# Designing a minibinder against ThiS

The target was the bacterial thiamine biosynthesis protein ThiS, and the starting design was a minibinder of 88 residues.

Target sequence: MIIYLNGEEHQIEAGTSLTTLVSGLVADPRGVAIERNRIIVMKSQWDQTILADGDQLEFVQFVGGG

Starting design: NQHQQQAGLSEGERAEEARFERQMQRFMRPALRKVKQYQRARRRSLAEAKAILAEIRQMVADFLAKTPPRFKAIAERIIEDHFGGVPQ

Computed backbone of the complex, before any changes:
Amino acid sequence: MIIYLNGEEHQIEAGTSLTTLVSGLVADPRGVAIERNRIIVMKSQWDQTILADGDQLEFVQFVGGG
Amino acid sequence: NQHQQQAGLSEGERAEEARFERQMQRFMRPALRKVKQYQRARRRSLAEAKAILAEIRQMVADFLAKTPPRFKAIAERIIEDHFGGVPQ
């Protein structure tokens, strides 16, 4: 199935969770924020959030000061 | 509501959770936009980037201040998960 990540088309396997997607994008998910179809999805919800065909995702990782 | 007063696991508690969810969304959406602005500023100006970072820290502080005691631990977890060095 196809999703859009930061405006770019990505083909992924059906049944992919947000946790699985993020694991493929970064090694350390600290500071990651994801907006799915204009709604922020909290990290606590990533395991239960199964991506659907055509989902519009915005991904950013904030690694600011410490 | 007696369940709300006695056990804290009632329809009233679900309403409070929904209100907190809305508050969290109202905080997180603008904060995500600020993070994008910060990342752009880092490429242009250290002074500008530091000013935006201070704004993000203020937004985090305001969110925590408005968070009811019942949800403080959850709010702190959200900040740690999504702002991994800013509020710390």

All structures and outcomes described here were predicted by computation, and none was measured in an experiment.

The starting design laid its first helix across the target's strands and a neighbouring loop. Binder M24 and M28 rested on target M42, while binder Q25, M28 and R29 gathered around target I40, with Q25 hydrogen-bonding to its backbone. Further along, binder L32 covered target A33 and V60, binder K36 formed a salt bridge with target E58, and binder Q39 hydrogen-bonded to the backbone of target Q61.

Target F62 was surrounded by binder V35, Y38, L53, I56 and F83. From the third helix, binder D81 and H82 hydrogen-bonded to the target backbone, the former at G31 and the latter at V32 and K43. Each round below made one or more swaps in the best binder design so far, called the reference.

Round 1. The swap D81Y gave a design far inferior by the score, so the starting design remained the reference. Binder D81 had lain against target K43 and shared a backbone hydrogen bond with target G31. With tyrosine there, the binder could not be placed reliably on the target. A small acidic side chain may suit the space beside a lysine better than a bulky ring does, but there was no dependable structure to confirm this.

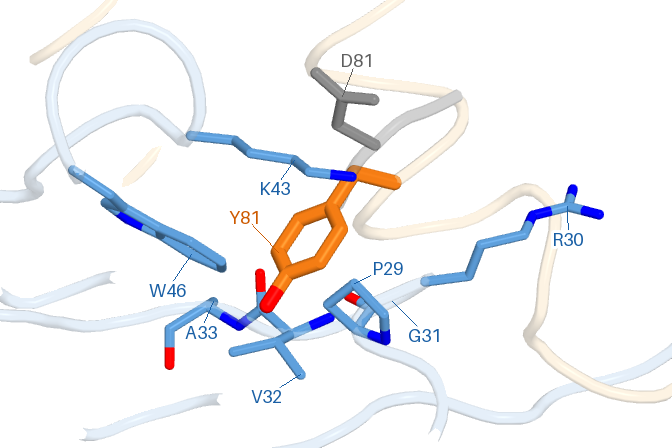
D81Y is overlaid on the earlier design's pose near target G31, K43 and W46, with the old side chain gray, the new one orange and target residues blue. Dashes in these pictures mark polar contacts in a single prediction; the text goes by what most predictions agree on, which may be fewer bonds.

Round 2. With Q39N, the design was expected to be a stronger binder, and it became the reference. Asparagine kept the hydrogen bond to the backbone of target Q61, using an amide on a side chain one carbon shorter. Elsewhere, binder H82 left target W46, binder G84 lost its bond to target R30, and binder R29 drew near the similarly charged target R38. These shifts did not explain the gain, though a shorter side chain might give up less freedom in making the same bond.

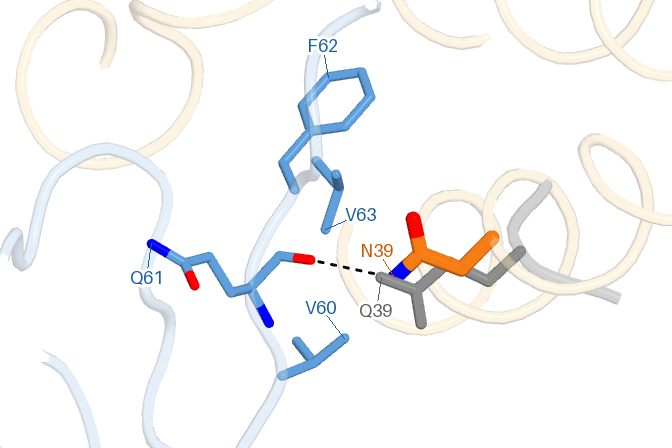
Q39N is shown beside target V60, Q61, F62 and V63.

Round 3. N39T, at the same position, was inferior by the score, and asparagine stayed. Threonine lost the hydrogen bond to the backbone of target Q61 and found no lasting contact in its place. Its hydroxyl sits close to the main chain and probably could not span a gap that both amides had bridged.

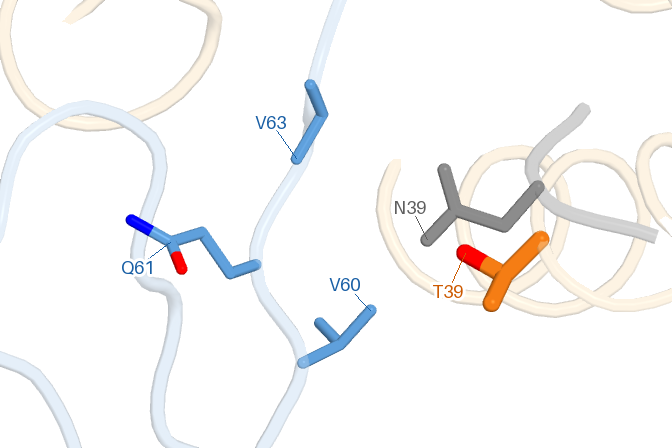
N39T is shown with target V60, Q61 and V63.

Round 4. Q2L, A31M and V86L together were far superior by the score, and all were carried forward. Binder positions 2 and 31 had no consistent contact with the target before or after, while position 86 lay against target F62 as either valine or leucine. Binder R29 now leaned on target R38 and bonded to its backbone, and binder L32 reached target I34, although binder F83 left target F62. Leucine may have fitted the ring better, or methionine may have steadied the first helix, but no swap was tested separately.

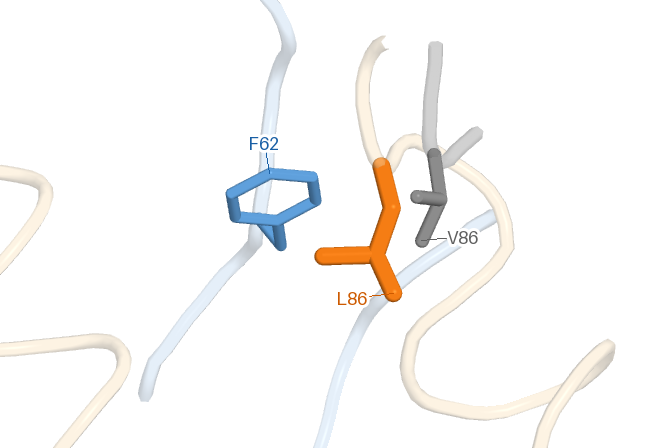
V86L is shown next to target F62.

Round 5. Combining R33L, K36R, Y38L and D81N produced what was expected to be a much weaker binder, and the set was dropped. In the reference, binder R33 and K36 formed salt bridges with target E35 and E58 respectively, binder Y38 touched target F62, and binder D81 sat against target K43. The variant had no trustworthy pose. Removing charges and an aromatic ring across so much of the interface could account for that, without identifying which swap mattered most.

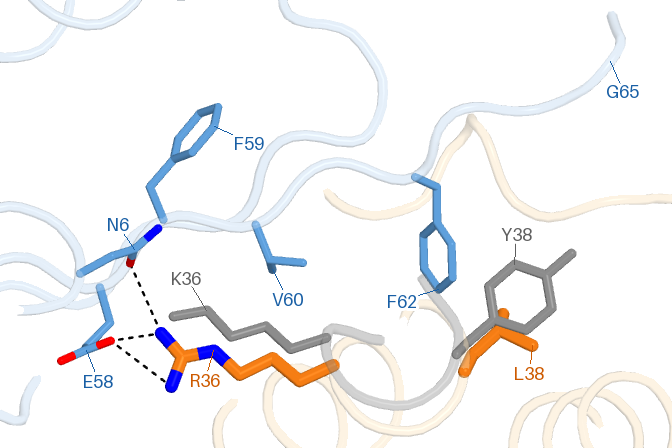
K36R and Y38L are shown with target residues including N6, E58, V60 and F62.

Round 6. The design carrying Q37R, I56L, E80R and G84V was superior by the score and took over as the reference. Binder G84 had only grazed target G31, whereas V84 nestled against target R30 and V63 and made backbone hydrogen bonds with target F62 and G64. Binder L56 also met target F62, a contact that I56 had by then lost. Binder positions 37 and 80 stayed off the interface. Valine favours an extended backbone and may have helped the loop pair with the target's tail, though the gain belonged to the whole set.

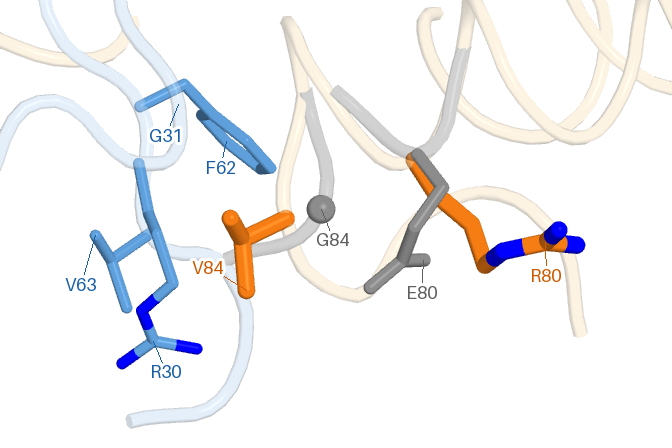
G84V and E80R are shown with target R30, G31, F62 and V63.

Round 7. L32N, K36R, L53F and L86V left the design far inferior by the score, and none was kept. Binder L32 had covered target A33, I34 and V60, but asparagine touched only V60. Binder R36 preserved the salt bridge to target E58, and binder F53 and V86 still met target F62. Elsewhere, binder R33 lost target E35, and binder H82 lost its contact with target M42 and its bond to target K43. A polar amide on a hydrophobic patch was a plausible cost, but its share could not be separated.

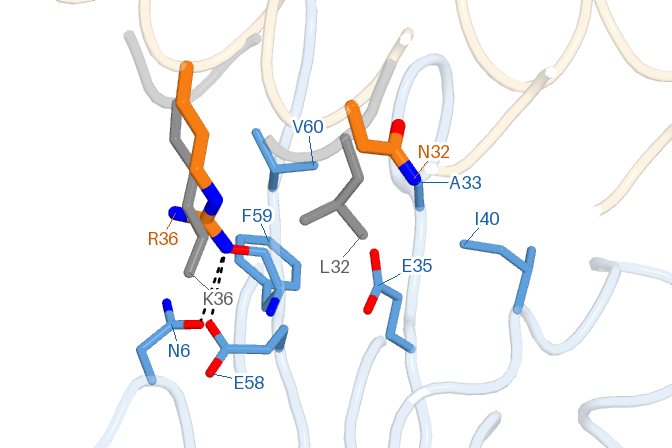
K36R and L32N are shown with target residues including A33, E58, F59 and V60.

Round 8. Q25M alone was expected to make a weaker binder, so the reference stood. Methionine stayed against target I40 and also reached target M42, but it could not replace glutamine's hydrogen bond to the I40 backbone. Binder K36 also lost a hydrogen bond to target N6. The added hydrophobic contact apparently did not repay the lost polar ones.

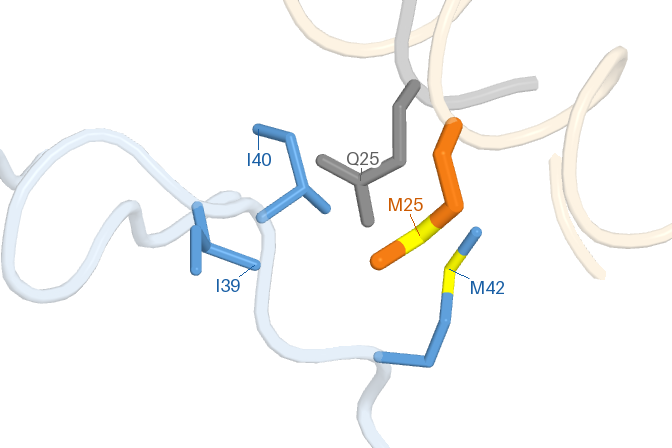
Q25M is shown beside target I39, I40 and M42.

Round 9. N39Q, L56I, R80E and V84G restored the starting residues at those positions, and the result was inferior by the score and set aside. Binder Q39 still bonded to the backbone of target Q61, but binder I56 only brushed target F62, and binder L53 lost that ring. Glycine at binder position 84 gave up valine's packing and backbone bonds. New contacts from binder I78 to target M42 and binder H82 to target A33 seemed too little to offset a looser hold on the target's tail.

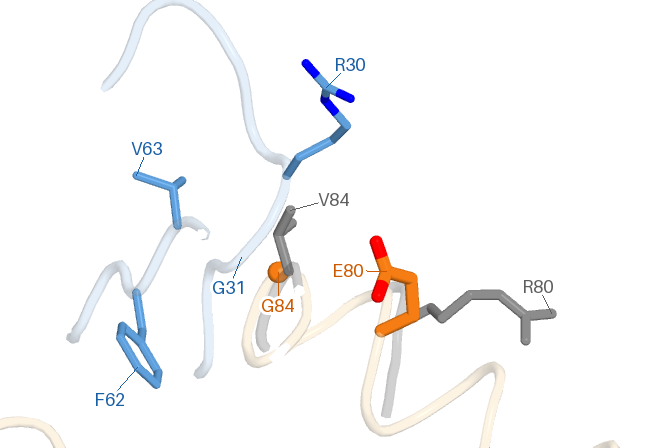
V84G and R80E are shown with target R30, G31, F62 and V63.

Round 10. A variant with Q25M, K36M and L56G was expected to be a far weaker binder and was not adopted. Binder M25 again lacked the bond to target I40. Binder M36 kept its contact with target V60 but had no charge to pair with target E58 and no donor for target N6. Binder G56 had no side chain to offer target F62, and binder F83 slipped off that ring too. Since Q25M alone had cost less, one or both of the other swaps probably added to the loss.

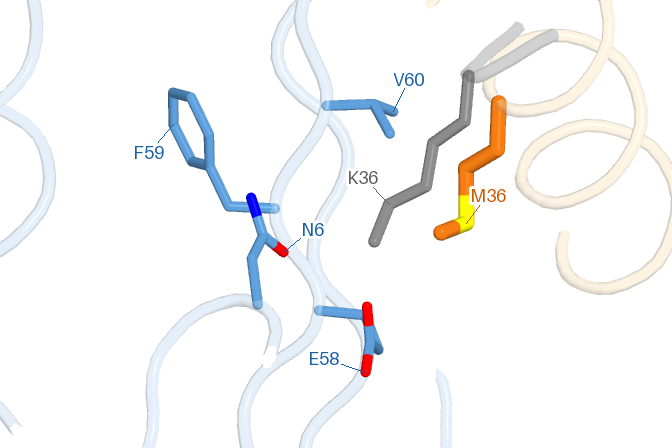
K36M is shown with target N6, E58, F59 and V60.

Round 11. The swaps L56A, D81T and F83L proved inferior by the score, leaving the reference unchanged. Binder T81 retained aspartate's contacts with target G31 and K43. Binder A56, however, no longer reached target F62, and binder L83 merely skimmed target G31 and F62, where phenylalanine had rested on target A33 and F62. Binder M28 also lost target M42, and binder L32 lost target I34. The smaller side chains probably left the hollow around the target's ring underfilled.

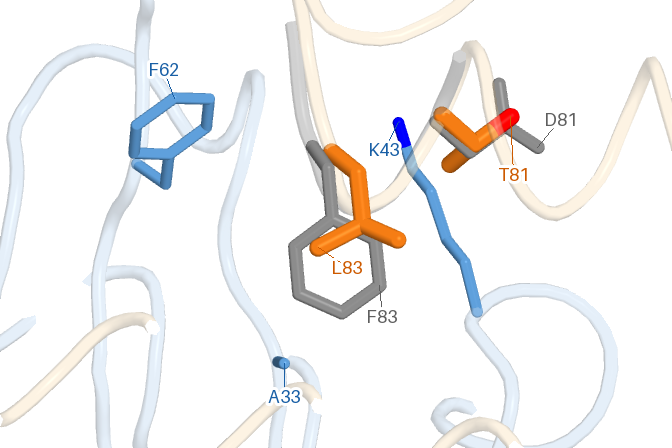
D81T and F83L are shown with target A33, K43 and F62.

Round 12. After Q25Y, the design was expected to be a weaker binder, and glutamine was retained. Tyrosine lay against target I40 and M42 and hydrogen-bonded to target Q45, while binder L32 replaced binder R29 against target I40. Like methionine, tyrosine touched more of the target but missed the I40 backbone bond. The two single swaps together suggested that this bond was worth more than extra bulk.

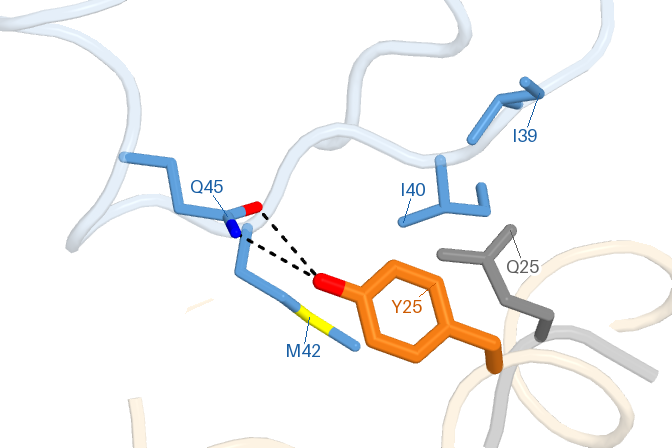
Q25Y is shown beside target I39, I40, M42 and Q45.

Round 13. Q23E came out about level by the score, and the reference was kept. Neither glutamine nor glutamate at this position of the first helix made a persistent contact with the target, which probably explained why the added negative charge mattered so little.

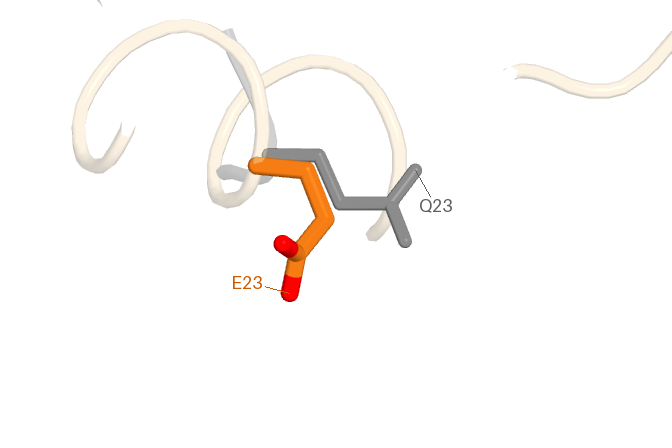
Q23E is shown with no target residue close enough to be drawn.

Round 14. Together, Q25K, V35K and D81I were far inferior by the score and were discarded. Binder Q25 had bonded to target I40, binder V35 had sat on target V60 and F62, and binder D81 had lain by target G31 and K43. No reliable arrangement of the variant complex emerged. Burying a lysine between hydrophobic residues is usually costly, which made V35K a suspect, but single swaps had already shown the other two positions to be sensitive.

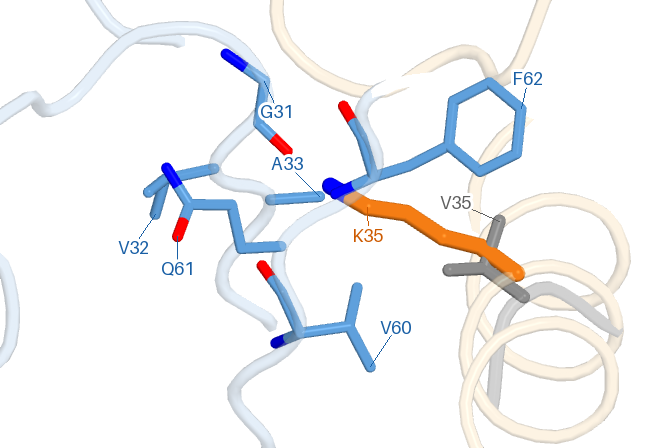
V35K is overlaid on the earlier design's pose near target residues including A33, V60 and F62.

Round 15. Q25N, R37A, I52L and V84G yielded a design expected to be a weaker binder, so nothing changed in the reference. Binder N25 kept both the packing and the backbone bond at target I40, and binder positions 37 and 52 remained without regular contacts. Binder G84 lost valine's hold on target R30 and on F62 through G64, and binder F83 left target F62, although binder I78 gained target M42. As in round 9, the contacts pointed toward the glycine without isolating it.

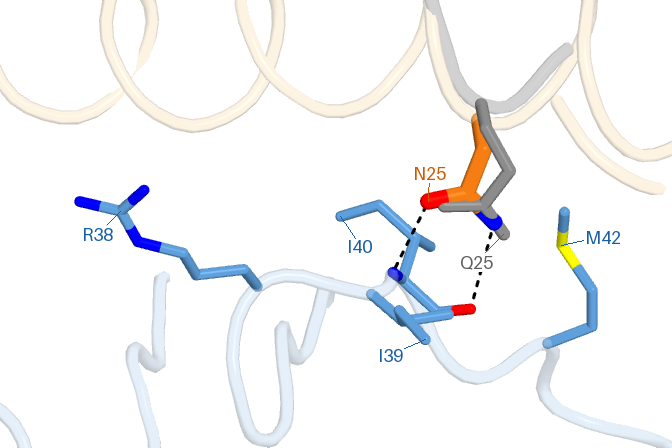
Q25N is shown with target R38, I39, I40 and M42.

Round 16. Arginines introduced by H82R, F83R and L86R made the design far inferior by the score, and they were not kept. Binder H82 had bonded to the backbone of target V32 and K43, while binder F83 and L86 had helped enclose target F62. The variant could not be positioned with any certainty. Long, positive side chains were probably ill suited both to covering a hydrophobic ring and to lying near target R30 and K43.

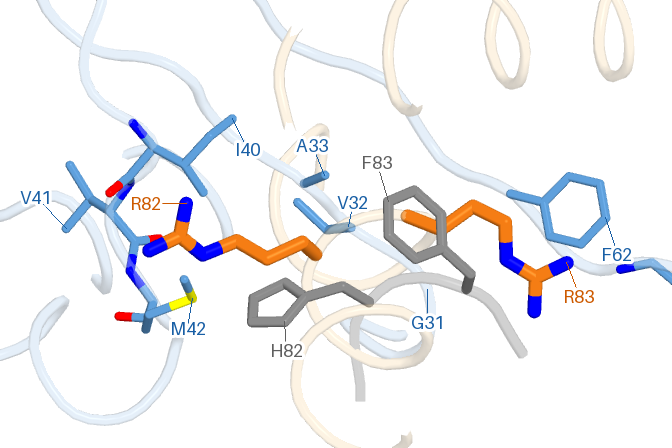
H82R and F83R are overlaid on the earlier design's pose near target residues including V32, A33, M42 and F62.

Round 17. With R14K, L32F, E76K and V84G, a much weaker binder was expected, and the reference held. Binder positions 14 and 76 did not engage the target. Binder F32 kept leucine's contacts and spread onto target E35, I40, E58 and F59. Meanwhile, binder G84 lost the backbone pairing, binder F83 left target A33 and F62, and binder K36 lost target N6. The drop exceeded those in the other rounds containing V84G, hinting that the larger ring crowded its site, though the lysine swaps could have contributed.

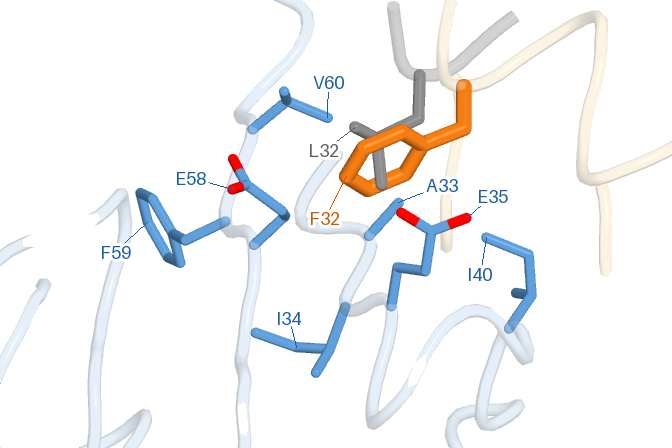
L32F is shown among target A33, I34, E35, I40, E58, F59 and V60.

Round 18. The set L56F, F83N and V84A was far inferior by the score and was not carried forward. Binder L56 and F83 had both pressed on target F62, and binder V84 had bonded to its backbone while touching target R30 and V63. No credible pose was found for the variant. Making one side chain bulkier, another polar and the third smaller may have spoiled the fit around that ring.

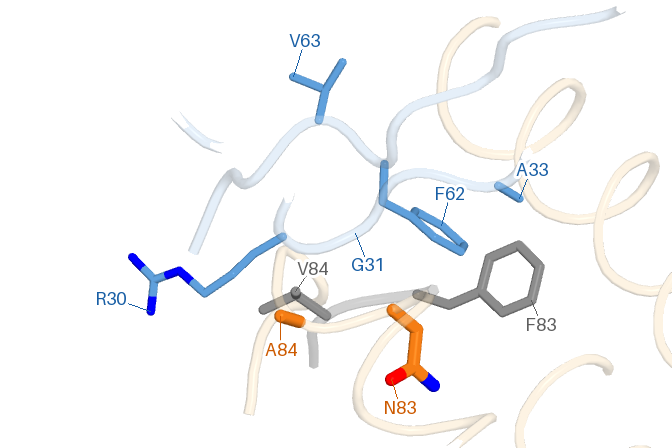
V84A and F83N are shown with target R30, G31, A33, F62 and V63.

Round 19. L86M was expected to bind about as well as the reference, which stayed in place. Methionine lay against target F62 as leucine had, suggesting that either hydrophobic side chain could serve. Binder V84 lost its contact with target V63 and its backbone bonds to target F62 and G64 at no evident cost. This cautioned against crediting those bonds alone for the gain in round 6.

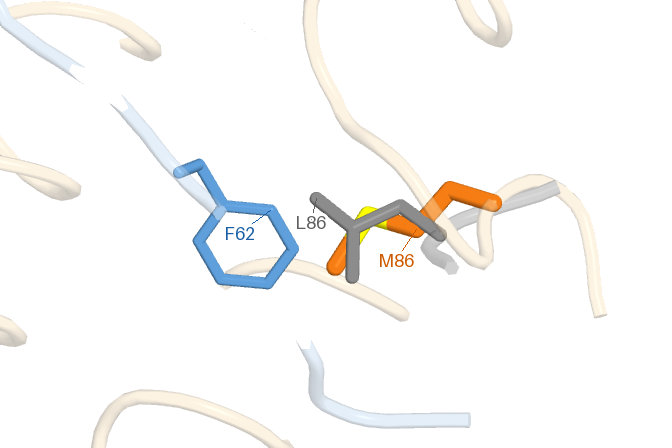
L86M is shown next to target F62.

The best design overall came from round 6 and was far superior to the start by the score, with a confidently predicted interface. It carried Q2L, A31M, Q37R, Q39N, I56L, E80R, G84V and V86L.

Final design: NLHQQQAGLSEGERAEEARFERQMQRFMRPMLRKVKRYNRARRRSLAEAKAILAELRQMVADFLAKTPPRFKAIAERIIRDHFVGLPQ

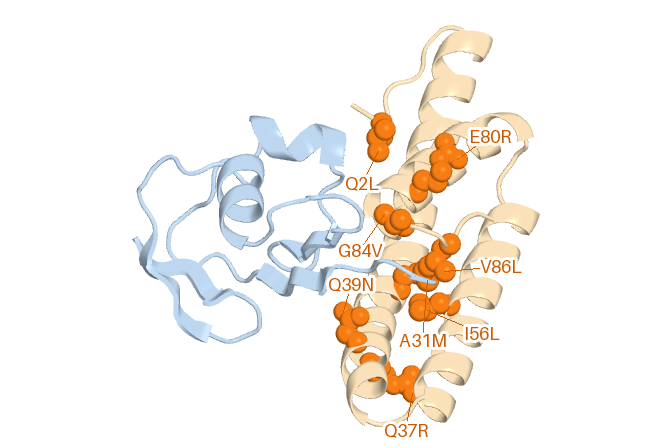
The whole final complex is shown with the target pale blue, the binder pale orange and the side chains that differ from the start as orange spheres.

The predictions favoured a binder that enclosed target F62 in hydrophobic side chains, here V35, Y38, L53, L56, F83 and leucine or methionine at 86, with valine at 84 lying along the target's tail. They also favoured a medium-sized hydrophobic residue, binder L32, over target A33, I34 and V60. Binder M24 and M28 covered target M42, although neither was ever swapped.

Around this core, the favoured designs had polar groups that reached the target's backbone: an amide at binder position 25 for target I40, asparagine at binder position 39 for target Q61, and binder H82 for target V32 and K43. Their charges were largely complementary, with binder R29 and R33 at target E35, binder K36 at target E58, and binder D81 beside target K43.

The clearest things to avoid, because each was tested alone, were methionine or tyrosine at binder position 25, threonine at 39 and tyrosine at 81. With less certainty, since the swaps came in groups, the predictions also disfavoured polar or charged residues at binder positions 32, 35 and 83, a large ring at 32, very small residues at 56, glycine at 84 and loss of the positive charge at 36.